The target is a bacterial cupin type-2 domain-containing protein: MDHKHSTPTHQALDVAPFGARLSAAHSSVLFKAEDLEVIRVVLRHGQTLPPHRVPGSVSLQCLEGRLEVMIGQTVHELSAKQLIHLPANMPHAVRALEDSSAIATIVLCSA

The starting binder is a nanobody, numbered sequentially along its chain: EVQLVESGGGLVQAGGSLRLSCVASGITFYSPERAWYRQPPGNERDWVATILPIGTAYADSVKGRFTVSRDNAKNTLYLQMNSLEPEDTATYYCWDYLGNIWGQGTLVTVSS

Backbone model:
């Protein structure tokens, strides 16, 4: 429990598109707080996040590339500069139509 | 670099219980979300349960019978399966959100 610092939850984080460096990029947690967590998601062309439900709402914001978001039986295309709300407990899946990165913000409040 | 390995599957009679484990190996940080899926013979892979730090969610077909949990010190995800039914027969897989990776699966067979 250390004072090594550095908790990033209140520091500005660079979320510019990776551009040419996207091919070497990987998904990572940008920060985690008690009530939400923010993840930079990287998906290669054709990769998916499989269908699942989470108990909290998710905001998914496409930063580069192009994603397909399946919510129930409805398919939504998500391009750079667009975001979509993924409802709590609703089955959803994501597929990359080209190499993409996105910001997923996950609500962690159970109550 | 992260790998997931499931274990604990086997043959069990209806009404029985099994506990599955999924150990993440390699240099791993705590992942925000892990989940169990299952693939019945001849069918698609279906979601079973999800765990996040502050909550869980379950498919309707397993609510009240299955419990997902995790042990962060051992980097292990568990699925406690009680009151098993023949319809629970499947290969069970764990999945990690951050790495977007799957384990190899563990077979559960529930006989009547």
């Amino acid at each position: 429990m250390d004072h090594k610092h550095s908790t990033p939850t209140h520091q500005a984080l660079d979320v510019a598109p990776f551009g040419a460096r996207l091919s070497a990029a990987h998904s990572s947690v940008l920060f985690k707080a008690e009530d939400l967590e923010v993840i930079r998601v990287v998906l290669r062309h054709g990769q998916t996040l499989p269908p699942h439900r989470v108990p909290g709402s998710v905001s998914l914001q496409c930063l580069e590339g192009r994603l397909e978001v399946m919510i129930g039986q409805t398919v939504h295309e998500l391009s750079a500069k667009q975001l979509i709300h993924l409802p709590a407990n609703m089955p959803h899946a994501v597929r990359a139509l080209e190499d993409s990165s996105a910001i997923a913000t996950i609500v962690l409040c159970s109550a | 670099e992260v790998q997931l390995v499931e274990s604990g599957g086997g043959l069990v009679q209806a009404g029985g219980s099994l506990r599955l484990s999924c150990v993440a190996s390699g240099i791993t940080f705590y992942s925000p979300e892990r989940a169990w899926y299952r693939q019945p013979p001849g069918n698609e892979r279906d979601w079973v349960a999800t765990i996040l730090p502050i909550g869980t969610a379950y498919a309707d077909s397993v609510k009240g019978r299955f419990t997902v949990s995790r042990d962060n010190a051992k980097n292990t995800l568990y699925l406690q399966m009680n009151s098993l039914e023949p319809e629970d027969t499947a290969t069970y897989y764990c999945w990690d959100y951050l790495g977007n990776i799957w384990g190899q699966g563990t077979l559960v067979t529930v006989s009547s």

All structures and effects on binding described here are computed predictions, not measurements.

## Mutant 1: L98M

Binder L98, in CDR3, rests against target S27, S28 and V29. I'd call L98M a predicted loser for binding, so the starting design remains the running best. Methionine reaches the same residues, and binder W95 picks up target L49. The contacts don't explain the drop, though branched leucine may fit more snugly than a flexible chain.

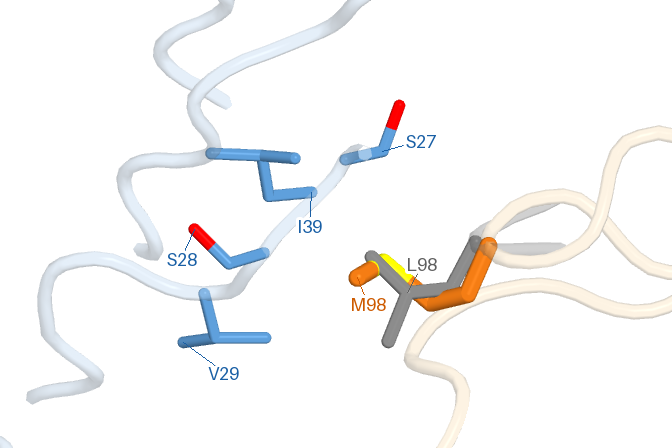
L98M beside target S27, S28, V29 and I39, with the old side chain gray, the new one orange and target residues blue. These views use one predicted model apiece and draw its polar contacts as dashes; a bond that most other predictions lack is treated as absent in the text.

## Mutant 2: I54R

In CDR2, binder I54 lies against target L108 and C109. Predicted affinity after I54R stands far above that of the running best, and the edit is kept. Arginine forms a salt bridge with target E34, while binder A57 meets target P55 and binder D60 pairs with target R53. A polar residue may suit this spot near an acidic loop better than isoleucine does, whether or not the charge itself matters.

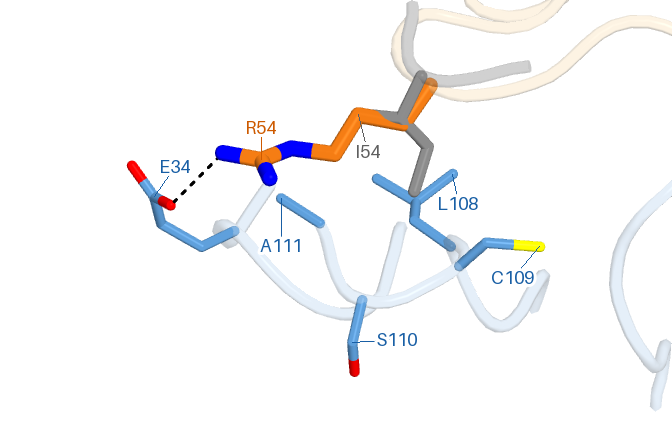
I54R with target E34, L108 and C109.

## Mutant 3: Y30F/T50L/Y97G

Binder Y30 touches target V29 and K32 and hydrogen-bonds to E37. Binder T50 bonds to the backbone of target R53, and binder Y97 covers target V41 and L49. Carrying Y30F/T50L/Y97G, the binder is predicted to bind far worse than the running best. It cannot be placed reliably on the target. Removing hydrogen-bonding hydroxyls and an aromatic ring plausibly costs too much, but no single edit can be blamed.

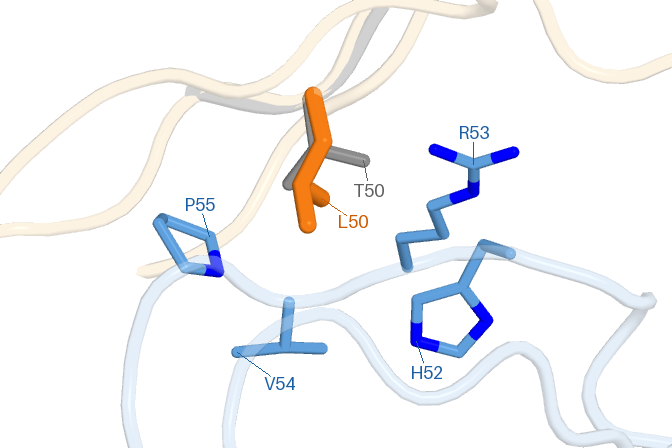
T50L, with the variant overlaid on the earlier design's pose, near target H52, R53, V54 and P55.

## Mutant 4: T50Y

Binder T50, the CDR2 residue bonded to the backbone of target R53, now changes alone. With T50Y, the modelled binder underperforms the running best by a wide margin. Tyrosine lies against target H52, V54 and P55 but gives up the bond. In CDR1, Y30 loses target E37, P32 loses target I39, and E33 comes near the like-charged target E37. The ring is probably too large for this site.

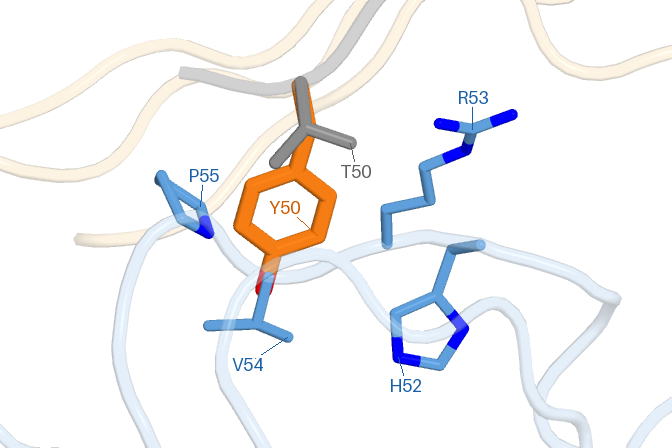
T50Y alongside target H52, R53, V54 and P55.

## Mutant 5: P32M

Binder P32, in CDR1, sits on target E37 and I39. The P32M mutant is predicted to associate with the target much less readily than the running best. Methionine contacts target K32 and E37, and binder Y30 loses its hold on both, hydrogen bond included. The longer side chain seems to displace a neighbor that compact proline leaves room for.

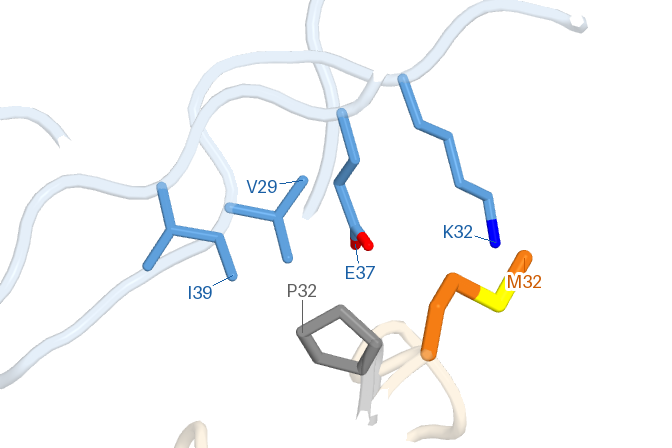
P32M among target V29, K32, E37 and I39.

## Mutant 6: L98F

L98F puts an aromatic ring where the binder's leucine meets target S27, S28 and V29. The computed binding outlook is strongly negative against the running best. No dependable binding geometry emerges, so there are no new contacts to interpret, although the ring may simply be too bulky.

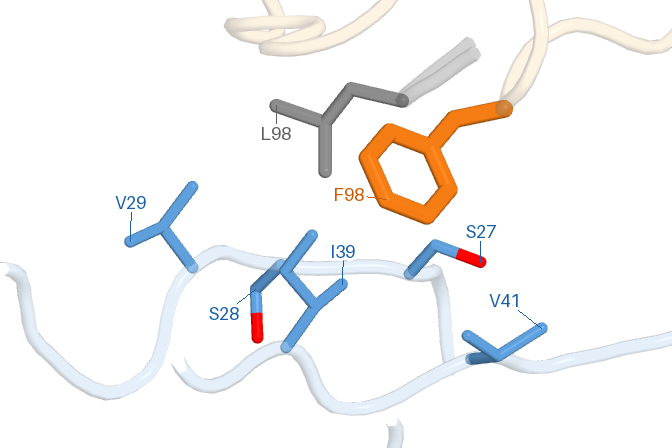
L98F near target S27, S28, V29, I39 and V41.

## Mutant 7: E33L

Binder E33, in CDR1, hydrogen-bonds to target H52. I'd call E33L a predicted winner over the running best, and it is carried forward. Leucine settles on target V54 and binder L52 gains target L108, while the salt bridge from binder D60 to target R53 disappears. This largely nonpolar patch probably prefers a hydrocarbon side chain to a carboxylate, which is costly to pull out of water.

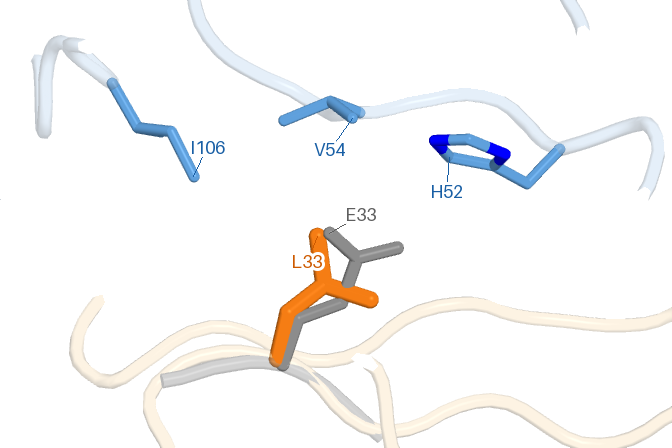
E33L with target H52, V54 and I106.

## Mutant 8: L98F with L33 present

L98F returns on the updated binder, where L98 still touches target S27, S28 and V29. Modelled affinity after the edit stands far below that of the running best. Phenylalanine keeps those contacts and adds target I39, but the binder shifts. Despite new contacts, such as binder F29 on target H26, binder Y30 loses target K32 and E37. Accommodating the ring appears to move CDR1 out of position.

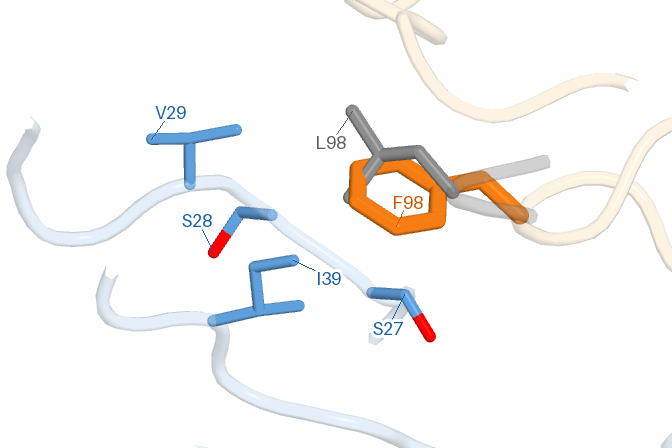
L98F beside target S27, S28, V29 and I39.

## Mutant 9: G55S

Binder G55, in CDR2, only grazes target P55. Carrying G55S, the binder is expected to bind like the running best, and glycine stays. Serine makes fuller contact with that proline, but binder P32 loses target V29 and binder L52 loses target L108. The gain and losses may cancel.

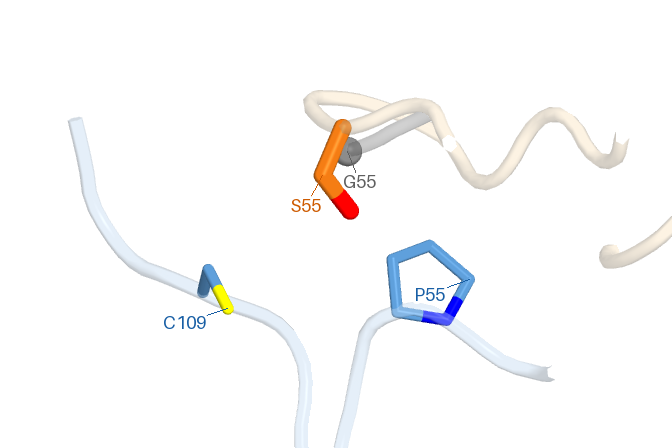
G55S with target P55 and C109.

## Mutant 10: P53T

Binder P53, also in CDR2, makes marginal contact with target E37 and L108. Assessed with P53T, the modelled binder performs like the running best, so the edit is not adopted here. Threonine hydrogen-bonds to target E37, which perhaps only repays the bonds to water that both groups give up.

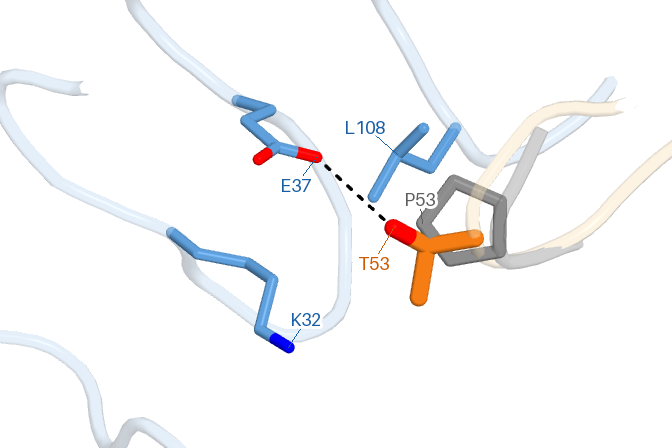
P53T near target K32, E37 and L108.

## Mutant 11: R34M/P53T/G99R

Binder R34 in CDR1 and G99 in CDR3 have no lasting contact with the target, while P53 skims target E37 and L108. The R34M/P53T/G99R mutant is predicted to associate more readily than the running best, and all three edits are kept. T53 again bonds to target E37, but neither M34 nor R99 engages the target consistently. Since P53T alone is neutral, the gain seems to need at least one of the other edits, for reasons the contacts don't reveal.

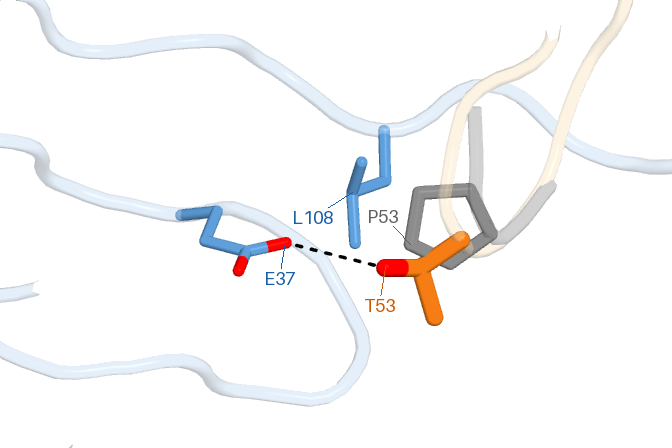
P53T beside target E37 and L108.

## Mutant 12: Y30I/R54T/G55A

Binder Y30 contacts target V29, K32 and E37, binder R54 now bonds to the backbone of target E34, and binder G55 brushes target P55. The predicted binding outlook for Y30I/R54T/G55A is sharply negative relative to the running best. Alanine rests on target P55, but I30 and T54 find no stable partners. Binder P32, L52 and T53 also lose their links to target I39, V54 and E37, respectively. Loss of the tyrosine is a plausible cause, though this mutant does not isolate it.

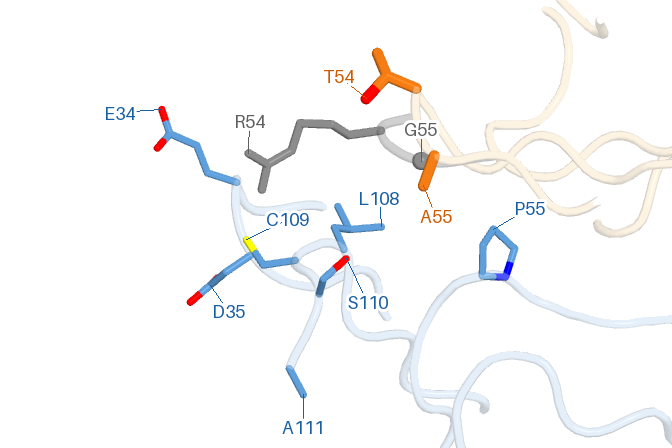
R54T/G55A with target E34, D35, P55, L108 and C109.

## Mutant 13: A57V

Binder A57, in CDR2, leans on target P55. I'd call A57V neutral for predicted binding, and the running best keeps alanine. Valine spreads over target R53, V54 and P55, and binder R54 adds contact with target E34. There seems to be room for a larger residue here, but little reward for filling it.

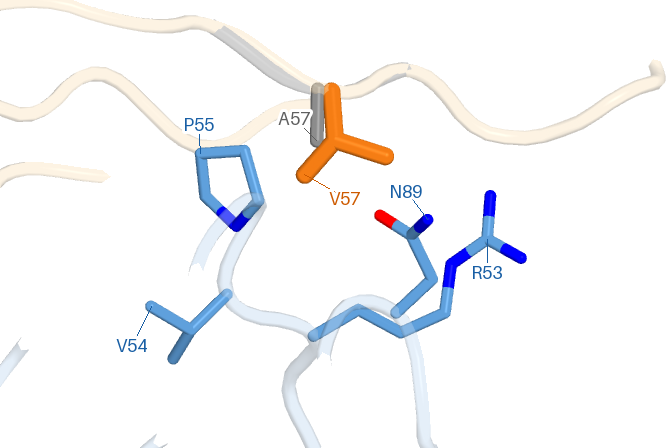
A57V near target R53, V54, P55 and N89.

## Mutant 14: Y97R

Binder Y97, in CDR3, lies across target V41 and L49. Computed affinity after Y97R stands below that of the running best. Arginine trades those contacts for a hydrogen bond to target H52. These nonpolar strand residues are probably better covered by an aromatic ring than by a slender, charged chain.

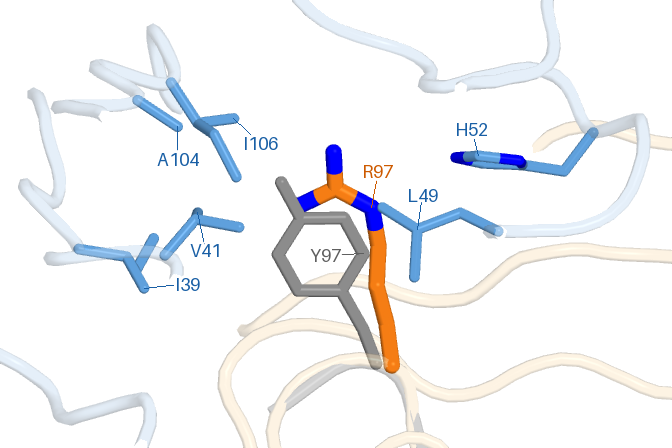
Y97R among target I39, V41, L49, H52 and I106.

## Mutant 15: T53F

Binder T53 donates a hydrogen bond to target E37. Carrying T53F, the binder is predicted to bind about as well as the running best, and threonine stays. Phenylalanine drops the bond and lies against target K32 and L108. With proline, threonine and phenylalanine comparable in single swaps, this position looks permissive.

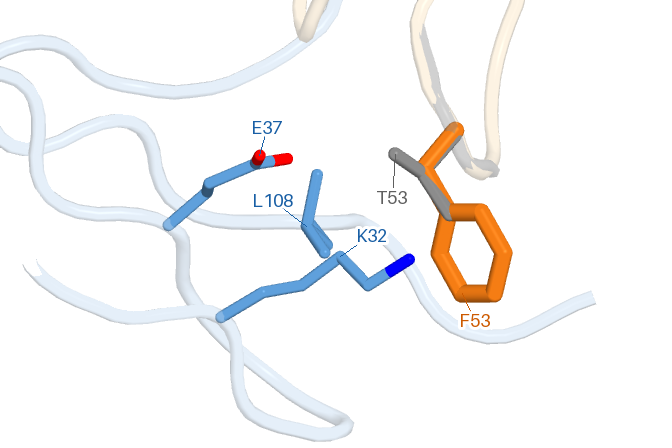
T53F with target K32, E37 and L108.

## Mutant 16: T50K

Binder T50 bonds to the backbone of target R53 and now also touches target P55. With T50K, the modelled binder greatly underperforms the running best. No trustworthy placement on the target is found. As with tyrosine, a likely explanation is that a long side chain cannot reproduce threonine's close backbone bond.

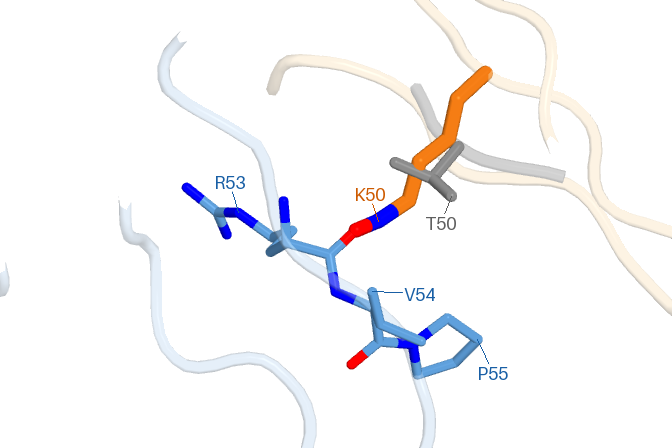
T50K alongside target R53, V54 and P55.

## Mutant 17: P32R

Binder P32 nestles against target V29, E37 and I39. The P32R mutant is expected to associate less readily than the running best. On the target, arginine forms a salt bridge with E37, bonds to the A33 backbone and touches L108, but also presses against positively charged K32. Binder Y30, L52 and T53 lose their links to target K32, V54 and E37, respectively. Like methionine, arginine appears to gain contacts at its neighbors' expense.

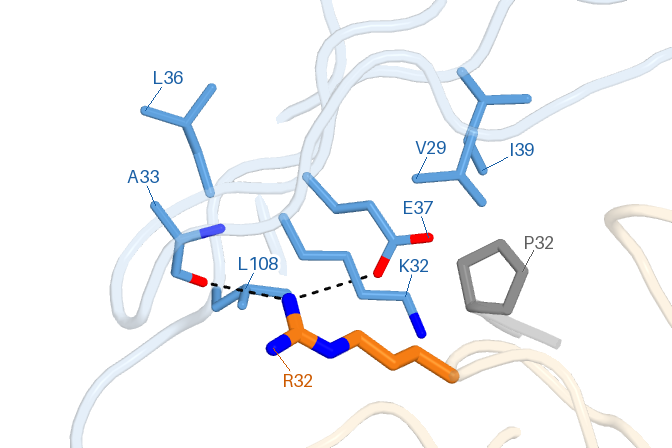
P32R among target V29, K32, A33, E37, I39 and L108.

## Mutant 18: R54T

Binder R54 hydrogen-bonds to the backbone of target E34. The computed binding outlook for R54T is likely neutral, and the running best retains arginine. Threonine touches target L108, while binder L52 loses that residue and binder T53 loses its bond to target E37. Arginine's charge thus seems dispensable in this background, and R54T alone is unlikely to account for mutant 12.

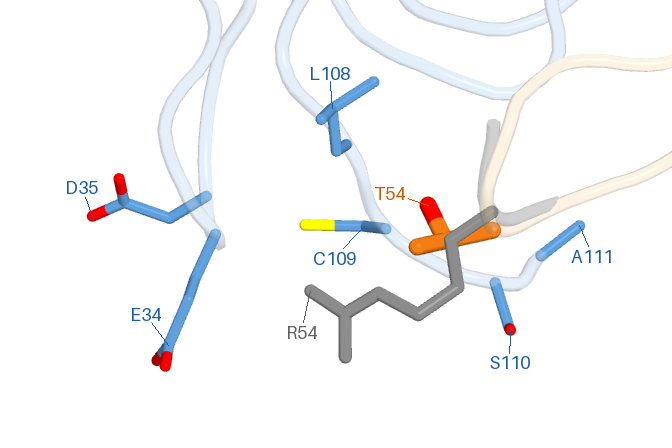
R54T near target E34, D35, L108 and C109.

## Mutant 19: L52F

Binder L52, in CDR2, fits among target V54, P55, I106 and L108. I'd call L52F a predicted loser against the running best. Phenylalanine keeps target P55 and I106 but exchanges V54 and L108 for acidic E37, and binder Y30 loses target K32. The flat ring probably matches this nonpolar patch less well than leucine.

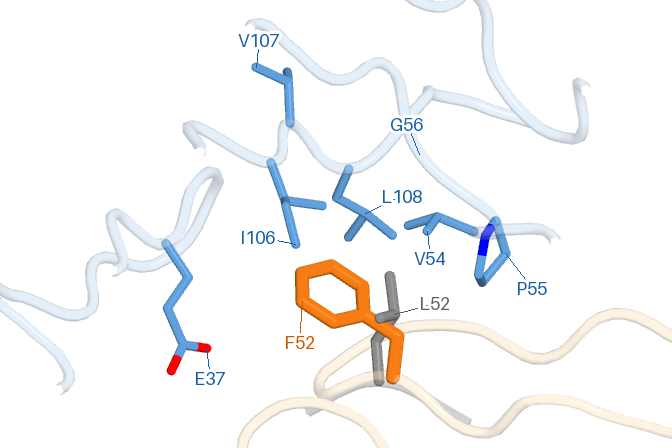
L52F with target E37, V54, P55, I106 and L108.

## The resulting design and the target's preferences

The overall best is mutant 11, which carries E33L/R34M/P53T/I54R/G99R relative to the start. It is predicted to bind far better than the starting nanobody, with a confidently modelled interface.

Its sequence is: EVQLVESGGGLVQAGGSLRLSCVASGITFYSPLMAWYRQPPGNERDWVATILTRGTAYADSVKGRFTVSRDNAKNTLYLQMNSLEPEDTATYYCWDYLRNIWGQGTLVTVSS

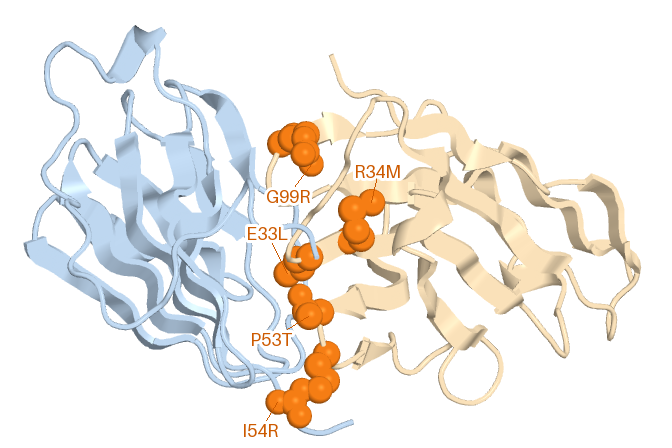
The whole final complex, with the target pale blue, the binder pale orange and side chains that differ from the start as orange spheres.

The predictions favor closely fitted nonpolar contacts supported by hydrogen bonds. In binder CDR1, that means tyrosine at 30 reaching target E37, compact proline at 32, and leucine rather than glutamate at 33 against target V54. In CDR2, they favor small, hydroxyl-bearing threonine at 50 for the target R53 backbone, leucine at 52 for the patch around target I106, and a polar residue such as arginine or threonine at 54. In CDR3, they favor aromatic Y97 over target V41 and L49, and leucine at 98 against target S27 to V29.

Binder Y37, W47, W95, N100 and W102 line the target stretch from T48 to R53, but no mutant tests them. Binder positions 53, 55 and 57 tolerate the single edits tried, while M34 and R99 are supported only as a set with T53.

The predictions disfavor longer or bulkier side chains at binder positions 32, 50, 52 and 98, and arginine in place of the ring at 97. They also disfavor edits that pull binder Y30 away from target K32 and E37, even when new contacts form elsewhere.